# A helical minibinder for a Chloroflexota oxidase-domain protein

The target is a pyridoxamine 5'-phosphate oxidase N-terminal domain-containing protein from an unclassified Chloroflexota bacterium. The sequence used here may represent one domain of it.

Target sequence: MCGWLKSLTCVLATRNKFNHYLKRKAIMIEPIRTFLETPRVAYLSSIDLRGYPHTVPVWFAVDGDDLIFSTAKSRTRVKHVLVNSKGAVTIGGNMGDPEGYLIQGDFKIDEDPTKALRNKVITRYISGEALEQFLTRMAHEERLIIRLTPTKVIRVR

The binder is an 82-residue minibinder, which starts as: QLSEETELQFDQLESLFMFYAYGYSQAAKRAKANAAGESSSPRASSSGGKASSAELEEMKRQMREYQRQMDELEAQLRRQRQ

Folding the sequences together gives this model.
């Protein structure tokens, strides 16, 4: 086995190791990040205790490479996420909308003691007096963040 | 049981509140933009301003009503934790 064959194998192996080392967490939403800037309604699907989908309309924001959703701690979707972290959200694709995406991934529950994540979600959609009324209601609730770490993005429209 | 039904009713009310809150916020932005002269349609501007005010007031009434109903359900949930 000559040295030139070893050299080619070393280059390929080193490039593969370097790519693996530099292979950051895949950023699934990067190709659709501009689409996600529009404050569309997201349809969040969690898996209930019987294995059925539970799908509800929610507001969302992008936080780093994840999607976040503000929710009251008492909501059924929180119970589902704590038992089964698998889920999805569909954004866009309504009648007359030329784009829509299914985003699959893993849910986690985050604490939000400063309320910064909640406000990041809400202020995408409302401002002024509507925002003040929404925040007044939320002051009476314990709220959490549902965080979706995407594992797959599928264009559905 | 009762708390499950209460949670479903609360989800419905929250969705309605969100719907009107978003609508009000967007209508208020349009009214502000029209007042600043950013509209390209002056005729629609003058007519839409008056109709927008009535629509804004109705949206606010709906938001307040759903807020009140959610407050009642939240109070029920607090009593049930006693």

The site spans helices, strands and loops of the target. It includes a basic cluster (Arg75, Arg77 and Lys79), nonpolar surface from Trp59, Ile126, Ala130 and Phe134, and the polar side chains of Glu129, Gln133, Arg137 and Glu141. The binder meets it with two helices.

All structures and changes in binding described here are predictions, not measurements. Each step mutates the best design so far and is compared with it.

## 1. R64D

Arg64, on the binder's second helix, forms a salt bridge with target Glu129. With aspartate in its place, the design comes out ahead in the prediction, and R64D is carried forward. Asp64 gives up the ion pair and hydrogen-bonds to target Gln133. Exposed salt bridges often contribute little because water competes for both charges, which may be why this one can be traded away.

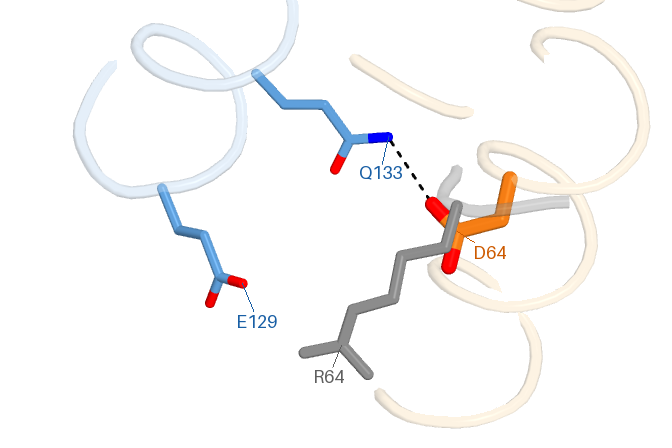
R64D near target Glu129 and Gln133, with the old side chain in gray, the new one in orange and target residues in blue. Throughout, dashed lines are the polar contacts of just the one model drawn; the text counts only contacts that most of the models share.

## 2. E14P and S15R

Two neighbors on the binder's first helix change together. Glu14 forms salt bridges with target Arg75 and Arg77, while Ser15 only grazes target Pro57. The pair is strongly disfavored by the calculation and is dropped. The binder can no longer be placed reliably on the target. Proline removes a charge and tends to break helices, and arginine adds positive charge near a basic surface, so either could be responsible.

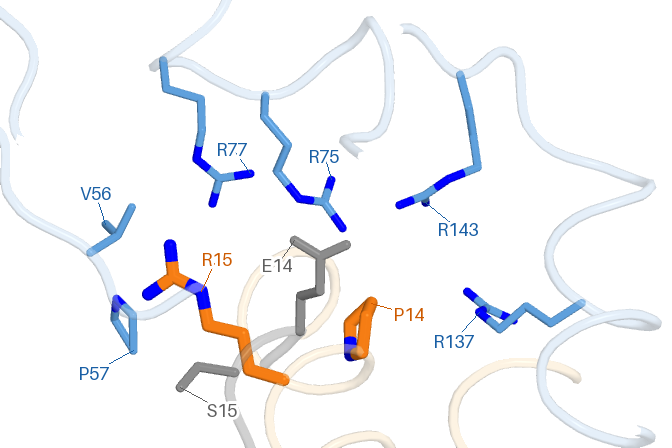
E14P and S15R, with target residues including Pro57, Arg75 and Arg77.

## 3. E14L and K60E

Leucine replaces binder Glu14, the partner of target Arg75 and Arg77. On the second helix, glutamate replaces Lys60, which lightly brushes target Glu129 and Gln133. This design comes out far behind in the prediction and is set aside. No dependable binding geometry emerges. The loss of the acid at position 14 is a plausible cause, but it cannot be separated from the charge reversal at position 60.

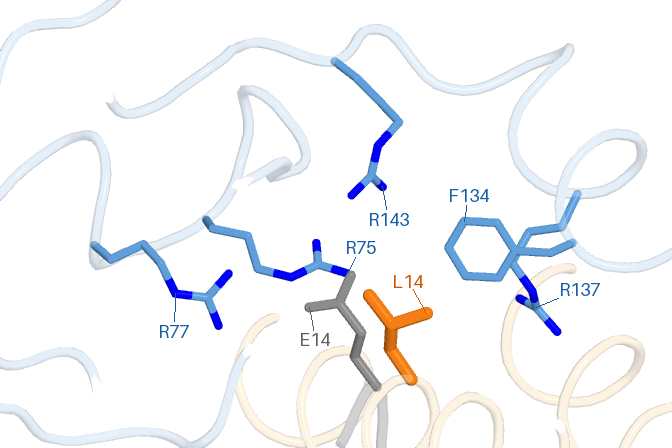
E14L, with target Arg75, Arg77, Phe134, Arg137 and Arg143.

## 4. L2D

Leu2, at the start of the binder's first helix, has no lasting contact with the target. Changing it to aspartate leaves the prediction about the same, and leucine stays. Asp2 finds no steady partner either, as expected of a position outside the interface.

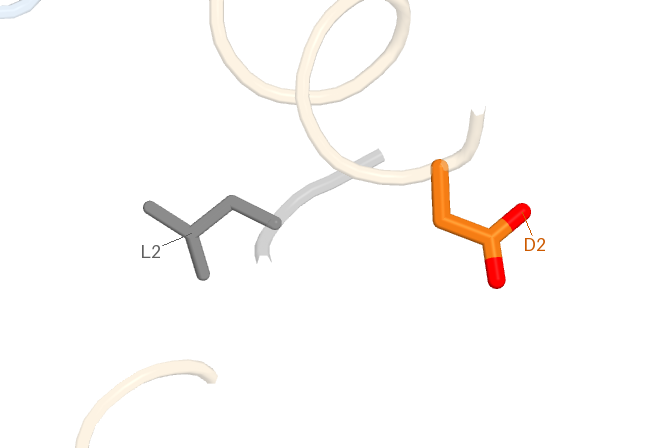
L2D, with the old binder laid onto the new pose and no target residue close enough to draw.

## 5. E4D

This mutation shortens Glu4 of the binder's first helix, which pairs with target Arg50. The calculation shows no real preference, so Glu4 is retained. Asp4 makes no persistent contact with the target, suggesting that this peripheral salt bridge adds little to predicted binding.

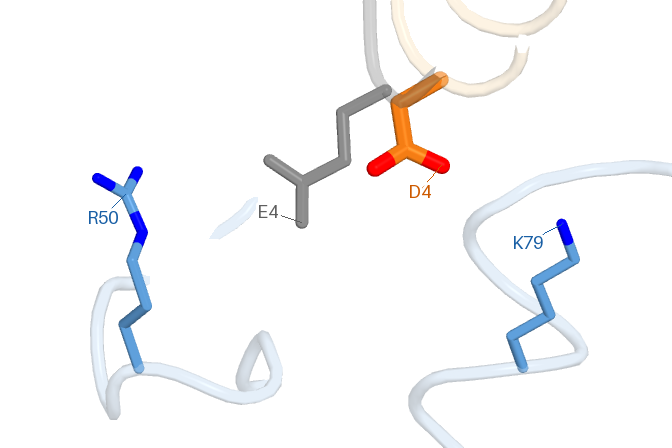
E4D, with target Arg50 and Lys79.

## 6. M63Q

Met63, on the binder's second helix, rests against target Ala130. Glutamine here is predicted to destabilize the complex and is not kept. Gln63 makes only glancing contact with target Ala130 and Gln133. Although similar to methionine in length, it ends in a polar amide, probably a poorer partner for alanine's methyl group.

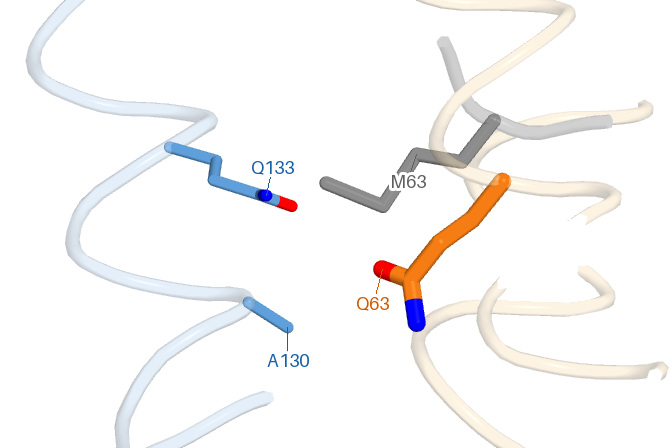
M63Q, with target Ala130 and Gln133.

## 7. E14Q

Glutamine preserves the shape of binder Glu14 but removes the charge that pairs with target Arg75 and Arg77. The mutation is disfavored by the calculation, and Glu14 stays. Gln14 loses both salt bridges and merely skims target Arg137.

Contacts shift elsewhere too. Binder Glu7, Asp11 and Ser15 gain contacts with the target's Thr76 backbone, Val56 and Pro57, respectively, while binder Met63, Asp64 and Met70 lose theirs with Ala130, Gln133 and Arg137. Because the substitution is so conservative in shape, the result points to the negative charge as what matters.

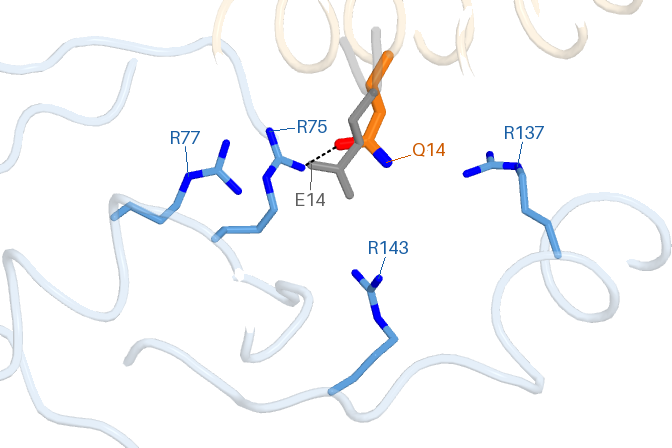
E14Q, with target Arg75, Arg77, Arg137 and Arg143.

## 8. M63I

Binder Met63, lying against target Ala130, now becomes isoleucine. The design comes out behind in the prediction and is discarded. Ile63 loses the Ala130 packing and has only marginal contact with target Arg137. Taken with M63Q, this suggests that the position needs both reach and nonpolar character: glutamine offers only the former, and the shorter, branched isoleucine only the latter.

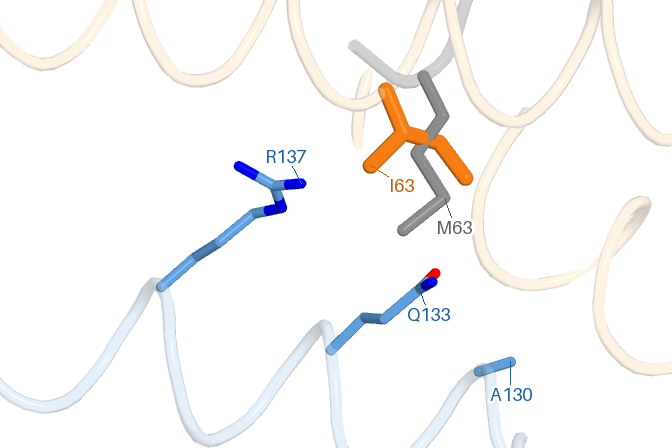
M63I, with target Ala130, Gln133 and Arg137.

## 9. M18W

Met18, on the binder's first helix, nestles against target Val58, Trp59 and Phe134. Replacing it with tryptophan is predicted to destabilize the complex, so the best design so far stands. The modelled placement is too uncertain to assign new contacts. A reasonable inference is that the rigid indole ring is too bulky for a space that accommodates flexible methionine.

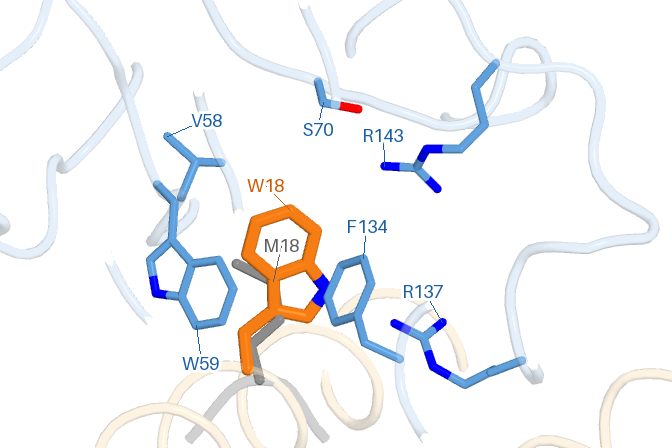
M18W, with target residues including Val58, Trp59 and Phe134.

## 10. D11N

Asp11, on the binder's first helix, forms a salt bridge with target Arg77. Its neutral counterpart, asparagine, comes out about level in the prediction and is not adopted. Asn11 keeps only faint contact with target Arg75 and Arg77. The contrast with E14Q suggests that two acids facing the same basic cluster can differ in importance.

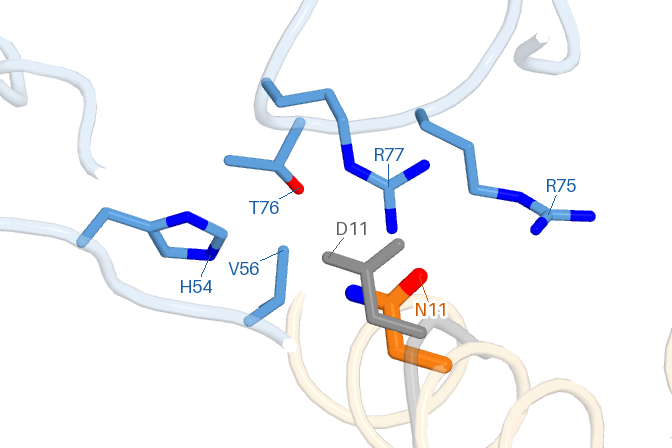
D11N, with target His54, Val56, Arg75, Thr76 and Arg77.

## 11. M18N and Q67S

Each binder helix receives a smaller side chain. Met18 on the first contacts target Val58, Trp59 and Phe134, and Gln67 on the second lies along target Arg137. The combination is strongly favored by the calculation, and both mutations join R64D in the best design so far.

Asn18 still meets Trp59 and Phe134, though no longer Val58, and Ser67 hydrogen-bonds to Arg137 through its backbone. Binder Phe17 gains packing against Arg137, and binder Ala21 and Met63 against Phe134. Smaller side chains may let both helices settle closer to the target, which would also fit the result with tryptophan at position 18. Neither mutation is tested alone, so the gain belongs to the pair.

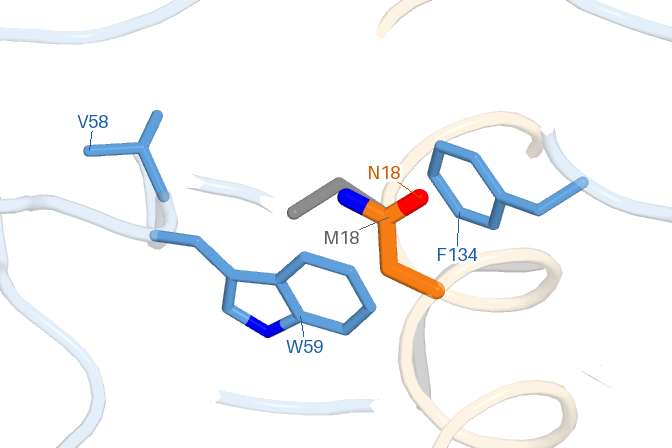
M18N, with target Val58, Trp59 and Phe134.

## 12. Y24L

Tyr24, on the binder's first helix, lies across target Glu129 and Ala130. With leucine there, predicted stability is essentially unchanged, and tyrosine remains. Leu24 holds only the Ala130 contact. Binder Ala21 picks up target Ile126 and binder Lys60 pairs with Glu129, while binder Met63 loses target Phe134. These changes may roughly cancel.

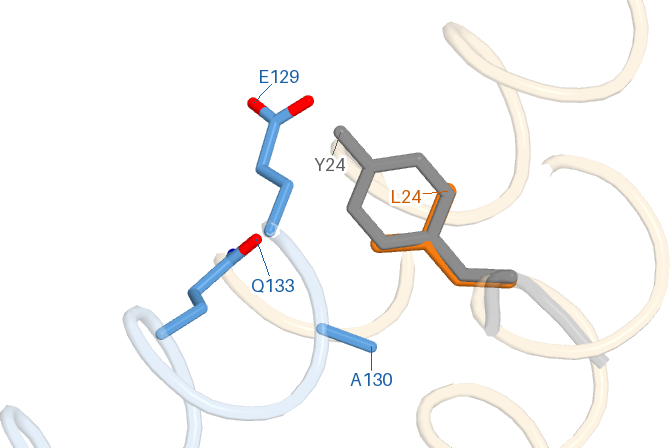
Y24L, with target Glu129, Ala130 and Gln133.

## 13. E14R

This mutation reverses the charge of binder Glu14, which still bridges target Arg75 and Arg77. It is predicted to destabilize the complex greatly and is rejected. Arg14 finds a salt bridge with target Glu141 but sits close to the positive charges of target Arg75, Arg137 and Arg143. Binder Asn18 and Ala21 also lose their packing against target Phe134. Repulsion probably outweighs the ion pairs gained here and elsewhere, in keeping with the poorer predictions for every design lacking the acid at position 14.

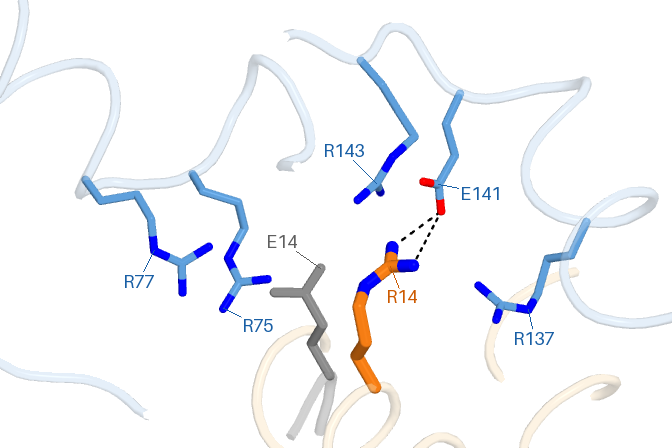
E14R, with target Arg75, Arg77, Arg137, Glu141 and Arg143.

## 14. M70Q and E74D

On the binder's second helix, Met70 leans on target Arg137, and Glu74 pairs with that arginine while lying near the like charge of target Glu141. Mutating them to glutamine and aspartate makes little difference to the prediction, and neither is kept. Gln70 preserves the packing, whereas Asp74 loses the salt bridge and stays near Glu141. On the first helix, salt bridges rearrange among the target's arginines and some packing against target Phe134 is lost. The contacts do not make clear why the balance holds.

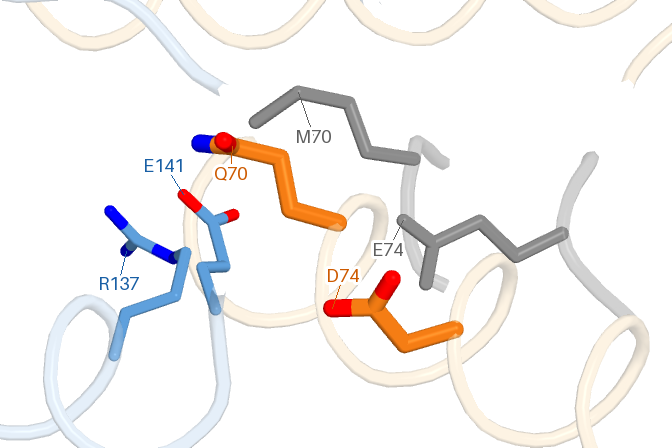
M70Q and E74D, with target Arg137 and Glu141.

## 15. E7Y

Glu7, on the binder's first helix, hydrogen-bonds to target Thr76 and pairs with target Lys79. Tyrosine is neither favored nor disfavored by the calculation, so Glu7 stays. Tyr7 only brushes those two residues and target Ser74. As at position 4, the polar contacts appear dispensable.

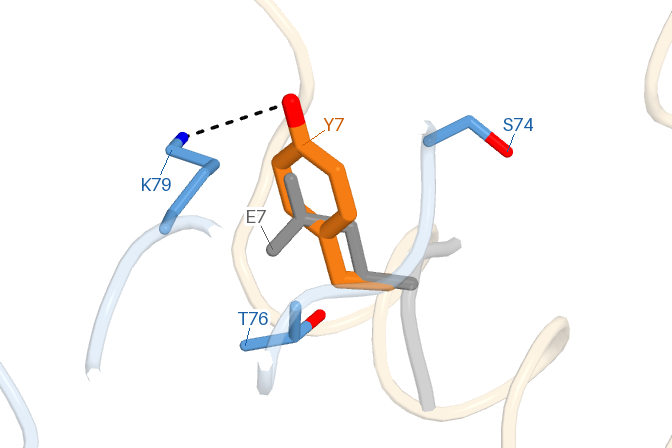
E7Y, with target Ser74, Thr76 and Lys79.

## 16. F10L

Phe10, on the binder's first helix, has only slight contact with target Arg75. Leucine in its place is predicted to stabilize the complex and is kept. Leu10 touches Arg75 just as lightly, and the new contacts arise on the second helix. Binder Glu74 hydrogen-bonds to target Ser74 and pairs with Arg75, and binder Arg81 hydrogen-bonds to the Ser74 backbone. The effect seems indirect: removing the ring may give the second helix room to approach this loop.

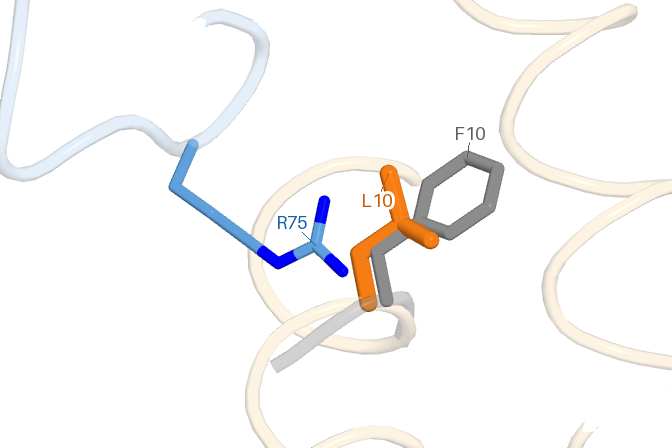
F10L, with target Arg75.

## The resulting design

The best design overall carries F10L, M18N, R64D and Q67S. It comes out far ahead of the starting design in the prediction, and its interface is modelled with confidence.

Final sequence: QLSEETELQLDQLESLFNFYAYGYSQAAKRAKANAAGESSSPRASSSGGKASSAELEEMKRQMDEYSRQMDELEAQLRRQRQ

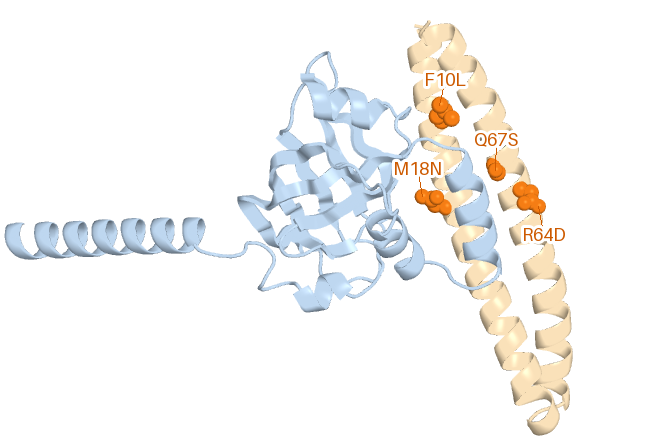
The whole final complex, with the target in pale blue, the binder in pale orange and the side chains that differ from the start as orange spheres.

## What this target wants from a binder

The predictions most consistently favor an acid at binder position 14, where glutamate engages target Arg75 and Arg77. The salt bridges from binder positions 4, 7 and 11 can each be lost at little predicted cost.

They also favor close packing around target Phe134 and Arg137, supplied by binder Phe17, Asn18, Ala21, Met63 and Met70, with hydrogen bonding from Ser67. Position 63 does best with long, flexible, nonpolar methionine, and positions 18 and 67 with the compact combination of asparagine and serine. Leucine is preferred to phenylalanine at position 10, and aspartate to arginine at position 64.

The changes to avoid, according to the calculation, are a neutral or especially a positive residue at position 14, a bulky ring at position 18, and a polar or short, branched side chain at position 63.